The target was a PqqD family protein from Gemmatimonadota. Its site comprised a surface of β-strands, together with the neighbouring loops and helices.

Target sequence: MSDPASRSSTPKVSPDVLTAHLEGEAVLLQLETKEYYRLNETGAAIWKGLERGLDVPAIVIALTEEFDVAPEAARMEVERVLVELRERGLLEG

Starting sequence of the 85-residue minibinder: QETERLTAEEAAEEMEEAAEEAAEQDPEAAEALLNAEEEIYNYTNEPRPLLYFFYLIRNGEVYLLIFVRNPDGTWTKYTLTRPLQ

Computed backbone of the complex, before any changes:
């Protein structure tokens, strides 16, 4: 049993990542791999929500308040971005 | 996070100093990057601005310096710090 990730519905940023917020965009540095990643305004907003400890539904709400986007489209985008972040070792666990 | 706007001359001078400091700390990692190495998400498909990145260790802290070229030819410098632990 039990996947520790399945016991938490709130994805968390990795402690090995430094984040610079650049006028609505973000640059992430994974300190262990020394790989850099650049997020546009939407990705940066998702990342900021993760930094604040928001769960996915709360991040979706934040996107709909900041951008002119439907909640279902925002959810799909959040889920897609989370897959990418996880694949690059930018999330904890 | 601290932000500072620089002239092109000021930015060039600061980037050279940061590169020299980085080379002293890790001679094999002395090179600044022109762009982020990998893009995870590009919602607007806008051209990416030119940037240089330096990471330094000072007084037991990690310093991340990012220099971004603005459309008017000035630069914006971002400084982040994080304690080593």
């Amino acid at each position: 049993m039990s996947d520790p990730a399945s016991r938490s519905s709130t994805p968390k940023v990795s402690p090995d990542v430094l984040t610079a917020h650049l006028e609505g965009e973000a640059v992430l540095l994974q300190l262990e791999t020394k790989e850099y990643y650049r997020l546009n305004e939407t990705g940066a907003a998702i990342w900021k929500g993760l930094e604040r400890g928001l769960d996915v539904p709360a991040i979706v709400i934040a996107l709909t308040e900041e951008f002119d986007v439907a909640p279902e489209a925002a959810r799909m985008e959040v889920e897609r971005v989370l897959v990418e972040l996880r694949e690059r070792g930018l999330l904890e666990g | 996070q601290e932000t500072e706007r620089l002239t092109a001359e000021e930015a060039a001078e600061e980037m050279e100093e940061a590169a020299e400091e980085a080379a002293e700390q890790d001679p094999e990692a002395a090179e600044a990057l022109l762009n982020a190495e990998e893009e995870i998400y590009n919602y607007t498909n806008e051209p990416r601005p030119l940037l240089y990145f330096f990471y330094l260790i000072r007084n037991g802290e990690v310093y991340l310096l990012i220099f971004v070229r603005n459309p008017d030819g000035t630069w914006t410098k971002y400084t982040l710090t994080r304690p080593l632990q």

All structures and binding outcomes described here were computed, and none was measured. Each trial applied edits to the best binder so far, called the template, and was judged against it.

## Trial 1: positions 40 and 80

The edits were glutamate in place of Ile40 and phenylalanine in place of Leu80. Ile40, in a binder loop, had touched target Tyr37, Leu39, Glu84 and Arg88 and paired with the backbone of target Arg38. Leu80, on strand 4, had touched target Ala20. Together the edits were predicted to be binding-neutral, and the template stood. Glu40 made no stable contact, while Phe80 reached target Ala20 and Leu22, so a loss and a gain may have cancelled.

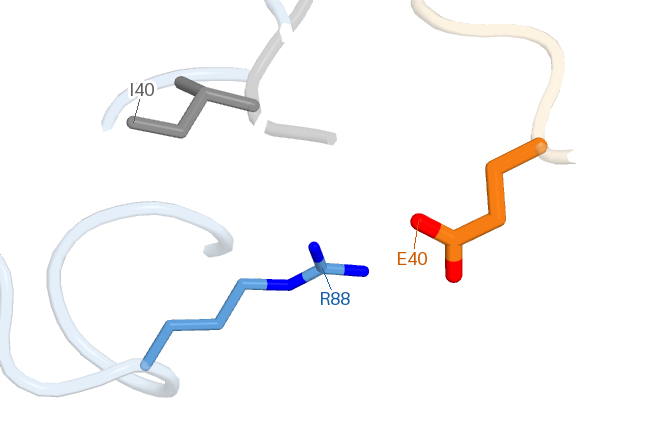
Glutamate (orange) in place of Ile40 (gray) is shown near target Arg88 (blue), with the old binder superposed on the new pose. Throughout, dashed lines are the polar contacts of just the one model drawn; a bond that most other predictions lack is treated as absent in the text.

## Trial 2: position 80

Valine was tried in place of Leu80, which lay against target Ala20. Taken alone, this edit gave tighter predicted binding and entered the template. Val80 contacted target Leu18 as well as Ala20, and binder Leu64 replaced binder Phe53 against target Leu29. Valine suits β-strands, and its shorter side chain may have let the two surfaces fit more closely.

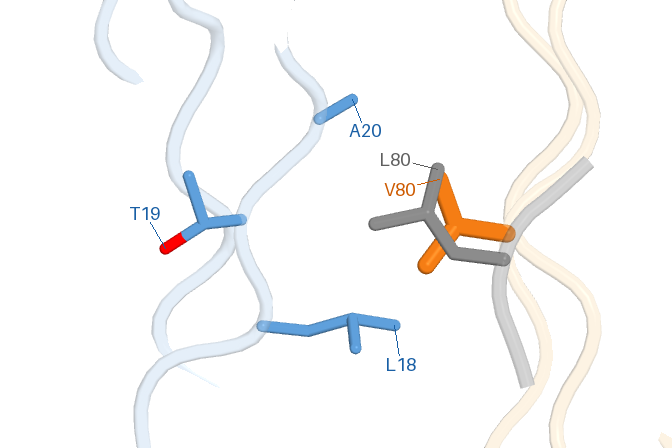
Valine in place of Leu80 is shown with target Leu18, Thr19 and Ala20.

## Trial 3: positions 39 and 66

This trial combined isoleucine in place of Glu39, a loop residue that grazed target Arg38, with valine in place of Ile66, which met target Leu22 and Val27 from strand 3. The pair seemed to help binding in the model and was kept. Val66 retained both partners. Ile39 settled against target Tyr37, Leu39 and Arg88 and paired with the Arg38 backbone, much as binder Ile40 had, suggesting that the loop had slipped by one residue. Binder Ala32 and Glu37 also gained contacts with target Tyr36. Burial of a hydrophobic side chain was a plausible cause, although neither edit was tested alone.

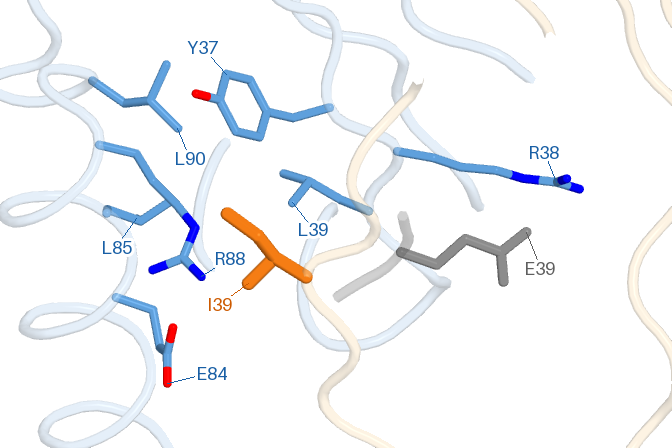
Isoleucine in place of Glu39 is shown with target Tyr37, Arg38, Leu39 and Arg88, with the old binder superposed.

## Trial 4: position 51

Tryptophan was put in place of Leu51, on strand 2, which had rested on target Arg38. The edit was a predicted loss for binding and was dropped. Trp51 reached target Leu22, Glu25, Val27 and Arg38, while binder Ala32 lost target Tyr36. Despite its wider contacts, the bulky ring may have disturbed the surrounding fit.

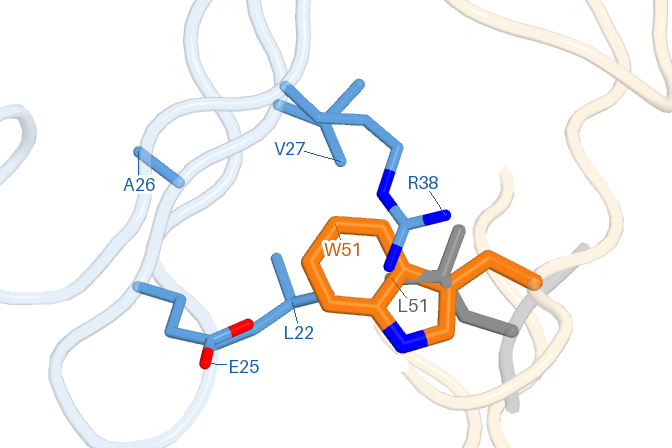
Tryptophan in place of Leu51 is shown with target Leu22, Glu25, Val27 and Arg38.

## Trial 5: position 53

The edit was alanine in place of Phe53, a strand 2 residue lying against target Tyr36. This variant was expected to bind more tightly and became the template. Ala53 still touched Tyr36, and binder Ile39 lost target Tyr37. The contacts did not explain the gain, though removing the ring may have relieved crowding.

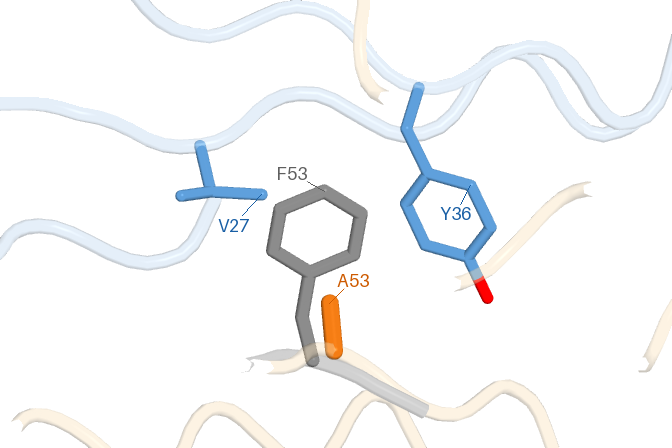
Alanine in place of Phe53 is shown with target Val27 and Tyr36.

## Trial 6: position 40

Glycine was tried in place of Ile40, which by then made only a backbone hydrogen bond with target Arg80. The edit appeared to help predicted binding and was carried forward. Gly40 and binder Ile39 both formed backbone hydrogen bonds with target Asn40. Binder Tyr41 gained one with target Glu77, and binder Tyr43 met target Thr42. Glycine's small size and flexibility probably let the loop lie closer to the target helices.

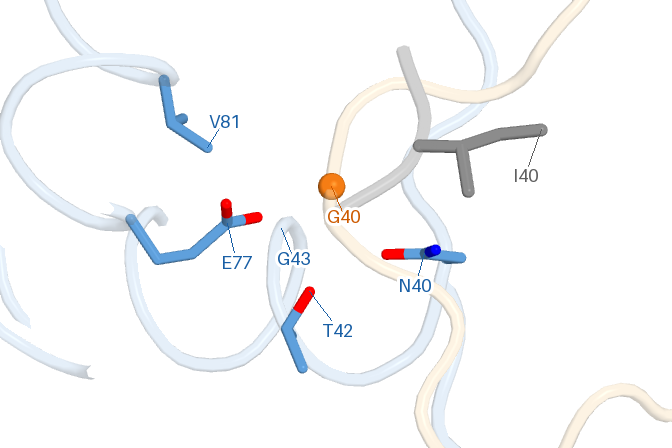
Glycine in place of Ile40 is shown with target Asn40, Thr42, Glu77 and Val81.

## Trial 7: position 41

Phenylalanine was put in place of Tyr41, a loop residue that leaned on target Glu77 and made backbone hydrogen bonds with target Asn40, Thr42 and Glu77. The edit was computed to be binding-neutral and was not kept. Phe41 lost the bond to Glu77 but added packing against target Thr42 and Leu63, while binder Gly40 and Tyr43 each lost a contact. The hydroxyl thus seemed dispensable.

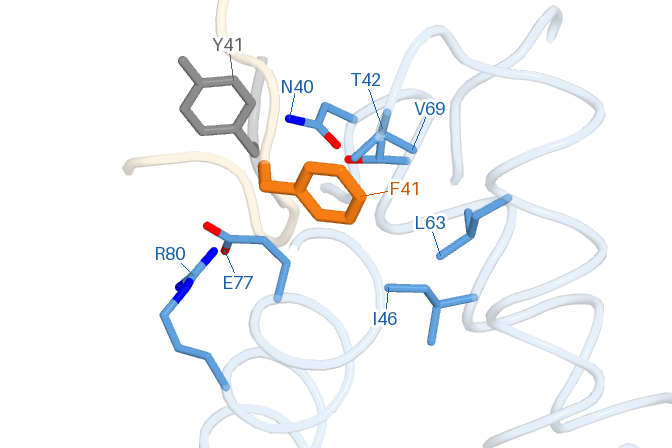
Phenylalanine in place of Tyr41 is shown with target Asn40, Thr42, Leu63 and Glu77.

## Trial 8: position 43

The edit was phenylalanine in place of Tyr43, which contacted target Thr42, Phe67 and Val69 from the same loop. The variant was predicted to bind less tightly than the template and was set aside. Phe43 kept those partners, but binder Ile39 lost its backbone pairing with target Asn40. The hydroxyl may have helped position the loop, although no hydrogen bond from it to the target was evident.

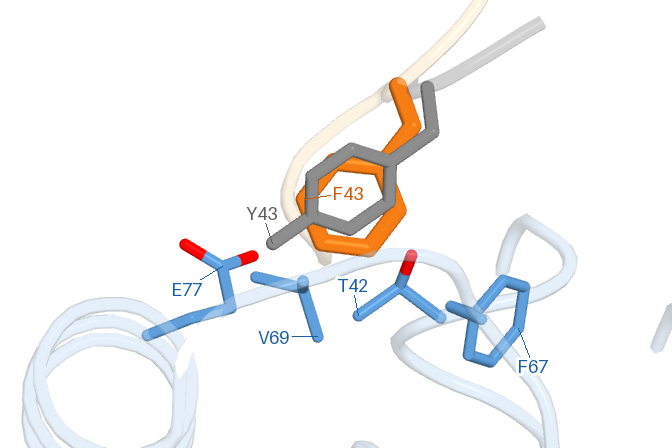
Phenylalanine in place of Tyr43 is shown with target Thr42, Phe67, Val69 and Glu77.

## Trial 9: positions 38 and 64

Tyrosine was introduced in place of both Glu38, a loop residue touching target Asn40, and Leu64, which met target Leu18, Leu29 and Tyr36 from strand 3. The pair seemed to hurt binding in the model and was dropped. Tyr38 hydrogen-bonded to target Arg38, and Tyr64 to the backbone of target Val27. However, binder Leu51, Tyr55 and Val66 lost contacts with target Val27, Tyr36 and Leu22, respectively. The larger residue at 64 may have displaced its neighbours, but the edits were not separated.

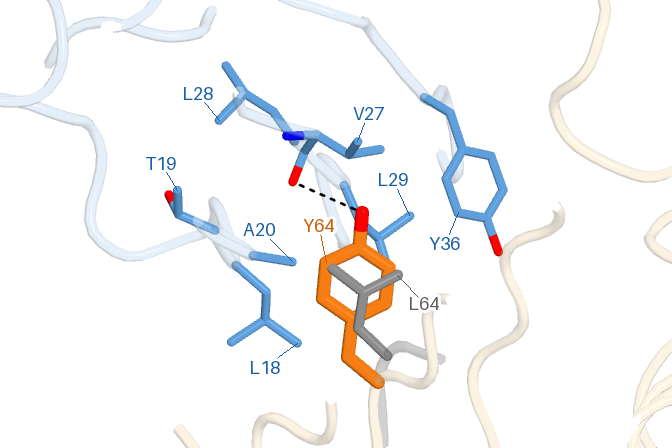
Tyrosine in place of Leu64 is shown with target Leu18, Thr19, Val27, Leu29 and Tyr36.

## Trial 10: positions 1 and 34

The edits were histidine in place of Gln1, which touched target Ala20 and hydrogen-bonded to the His21 backbone, and tryptophan in place of Leu34, a loop residue brushing target Arg38. They were predicted to be binding-neutral, leaving the template unchanged. Neither new residue engaged the target consistently, suggesting that the terminal contacts contributed little.

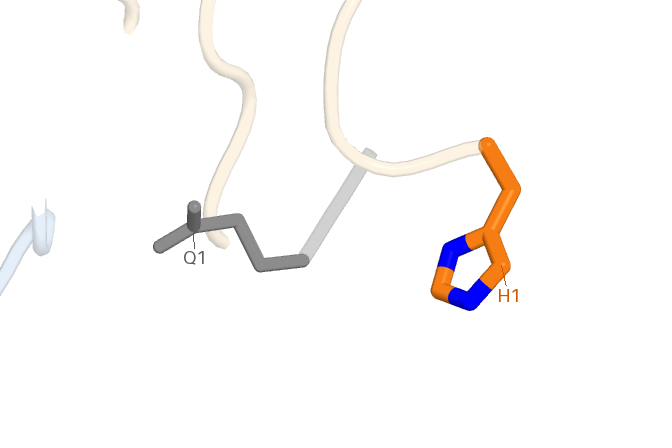
Histidine in place of Gln1 is shown with the old binder superposed and no target residue near enough to draw.

## Trial 11: positions 38 and 55

Alanine in place of Glu38, beside target Asn40, was combined with phenylalanine in place of Tyr55. From strand 2, Tyr55 had touched target Leu29 and Lys34 and made a backbone hydrogen bond with target Tyr36. The variant was expected to bind about as tightly as the template and was not adopted. Both residues kept the earlier contacts, with Ala38 adding target Arg38 and Phe55 adding target Leu31. Neither the carboxylate nor the hydroxyl appeared essential.

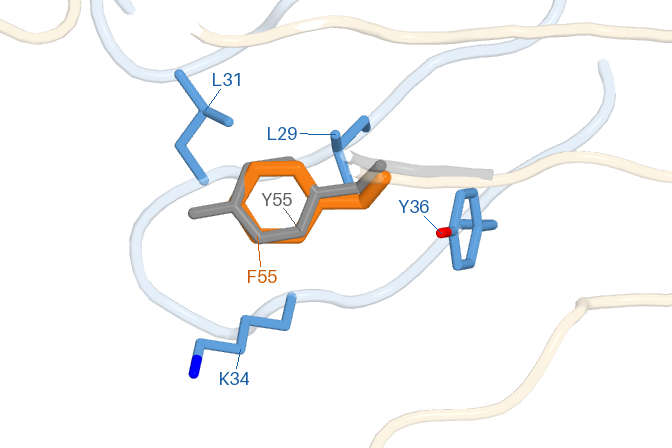
Phenylalanine in place of Tyr55 is shown with target Leu29, Leu31, Lys34 and Tyr36.

## Trial 12: position 38

Asparagine was tried in place of Glu38, which still lay against target Asn40. The edit seemed not to matter for predicted binding, and the template stood. Asn38 only skimmed target Arg38, Asn40 and Glu84, again suggesting that this side chain carried little of the interface.

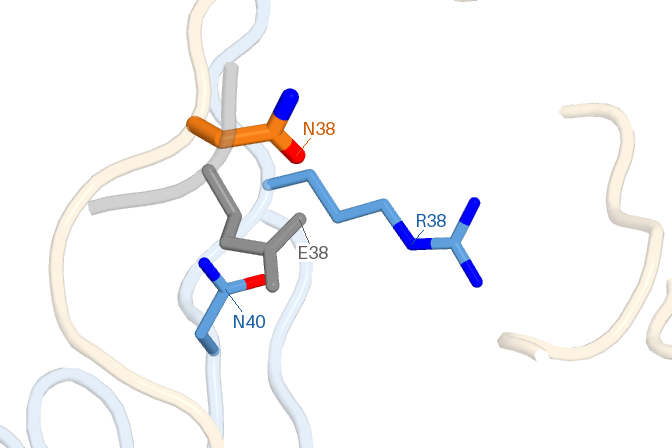
Asparagine in place of Glu38 is shown with target Arg38 and Asn40.

## Trial 13: positions 39 and 68

The edits were valine in place of Ile39 and arginine in place of Val68. Ile39 had sat among target Tyr37, Leu39, Val81 and Leu85, pairing with the backbone of target Arg38 and Asn40. Val68, on strand 3, had touched target Leu22. The combination was a large predicted loss for binding and was rejected. The binder shifted on the target, leaving Val39 without a lasting contact and Arg68 just reaching target Glu25. A smaller hydrophobic anchor, a charge beside a nonpolar patch, or both could have been responsible.

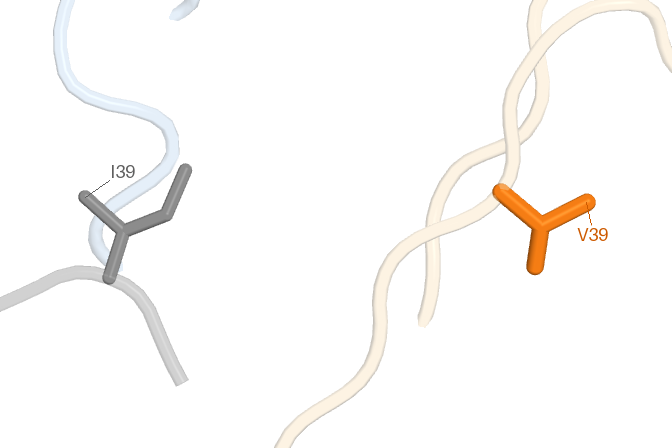
Valine in place of Ile39 is shown with the old binder superposed and no target residue near enough to draw.

## Trial 14: positions 40 and 80

This trial put isoleucine in place of Gly40, which had a backbone hydrogen bond with target Asn40, and leucine in place of Val80, which touched target Leu18 and Ala20. The variant was predicted to bind far less tightly and was dropped. Ile40 made a backbone hydrogen bond with target Arg80, and Leu80 met target Leu18 and Thr19. Binder Ile39 and Tyr41 lost the hydrogen bonds gained in trial 6. The result agreed with trials 2 and 6, where the smaller residue at each position had seemed to fit better.

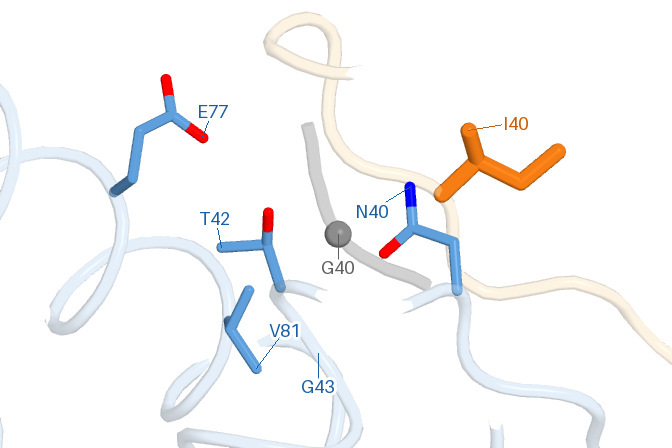
Isoleucine in place of Gly40 is shown with target Asn40, Thr42, Glu77 and Val81.

## Trial 15: positions 33 and 55

The edits were histidine in place of Leu33, a loop residue without a regular target partner, and arginine in place of Tyr55, which contacted target Leu29, Lys34 and Tyr36. The pair seemed to help binding in the model and entered the template. His33 remained unengaged, and Arg55 kept the tyrosine's contacts despite the like charge of target Lys34. Binder Leu34 gained packing against target Tyr37, and binder Asn35 a hydrogen bond to target Arg38. The benefit may have come from a rearranged loop, but could not be assigned to either edit.

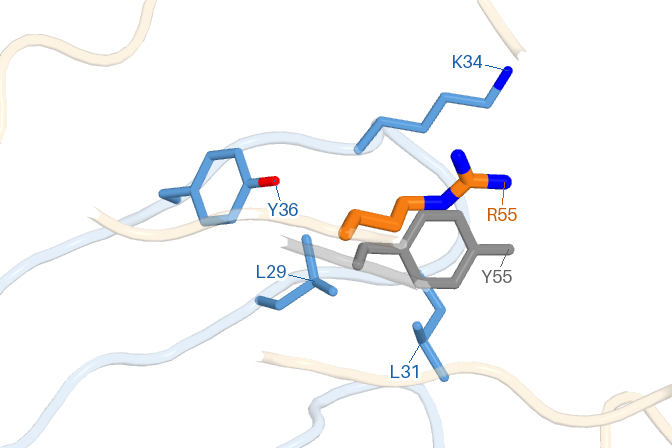
Arginine in place of Tyr55 is shown with target Leu29, Leu31, Lys34 and Tyr36.

## Trial 16: positions 34 and 54

Valine in place of Leu34, now lying across target Tyr36, Tyr37 and Arg38, was combined with proline in place of Phe54, a strand 2 residue grazing target Tyr36. The pair was a predicted loss for binding and was not kept. Val34 disengaged, while Pro54 stayed marginal. Binder His33 and Ala36 gained contacts, but binder Asn35, Leu51 and Arg55 each lost one. Valine may have been too short, or proline, which lacks a backbone amide hydrogen, may have distorted the strand.

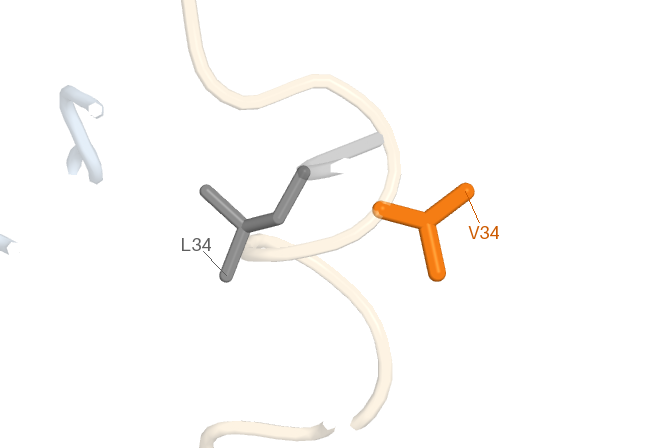
Valine in place of Leu34 is shown with the old binder superposed and no target residue near enough to draw.

## The resulting design

The best design was the template from trial 15, which carried His33, Ile39, Gly40, Ala53, Arg55, Val66 and Val80. It was predicted to bind far better than the start, and its interface was modelled with confidence.

Final sequence: QETERLTAEEAAEEMEEAAEEAAEQDPEAAEAHLNAEEIGYNYTNEPRPLLYAFRLIRNGEVYLLVFVRNPDGTWTKYTVTRPLQ

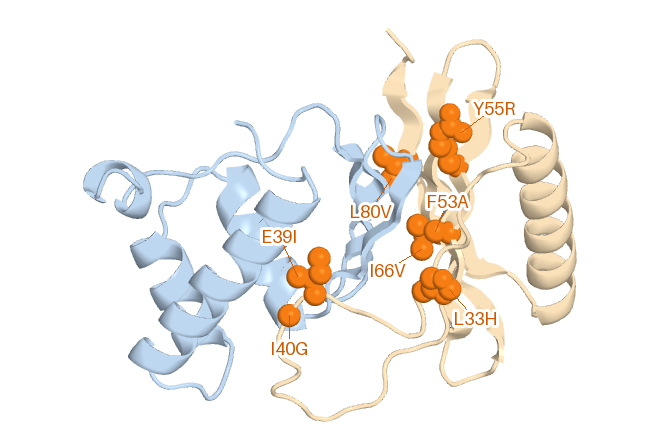
The whole complex is shown with the target pale blue, the binder pale orange and the side chains that differ from the start as orange spheres.

The predictions favored a binder that held this target in two regions. In the first, a binder loop paired with the backbone of target Arg38 and Asn40. It did best with hydrophobic isoleucine at 39 against target Tyr37, Leu39 and Val81, glycine at 40, and tyrosine at 43 against target Thr42, Phe67 and Val69. Binder Leu34 added packing nearby. Binder position 41 accepted tyrosine or phenylalanine, and position 38 accepted glutamate, alanine or asparagine.

In the second, the binder strands covered target Leu18, Ala20, Leu22, Val27, Leu29 and Tyr36. Here the predictions favored small or medium nonpolar side chains: leucine at 51 and 64, alanine at 53, and valine at 66, 68 and 80, with arginine accommodated at 55. Single edits argued against bulky rings at 51 and 53 and against removing the hydroxyl at 43. Paired edits argued, less specifically, against shortening 34 or 39, proline at 54, tyrosine at 64 and arginine at 68. Overall, the predictions favored side chains that fitted closely over larger ones that simply reached more of the target.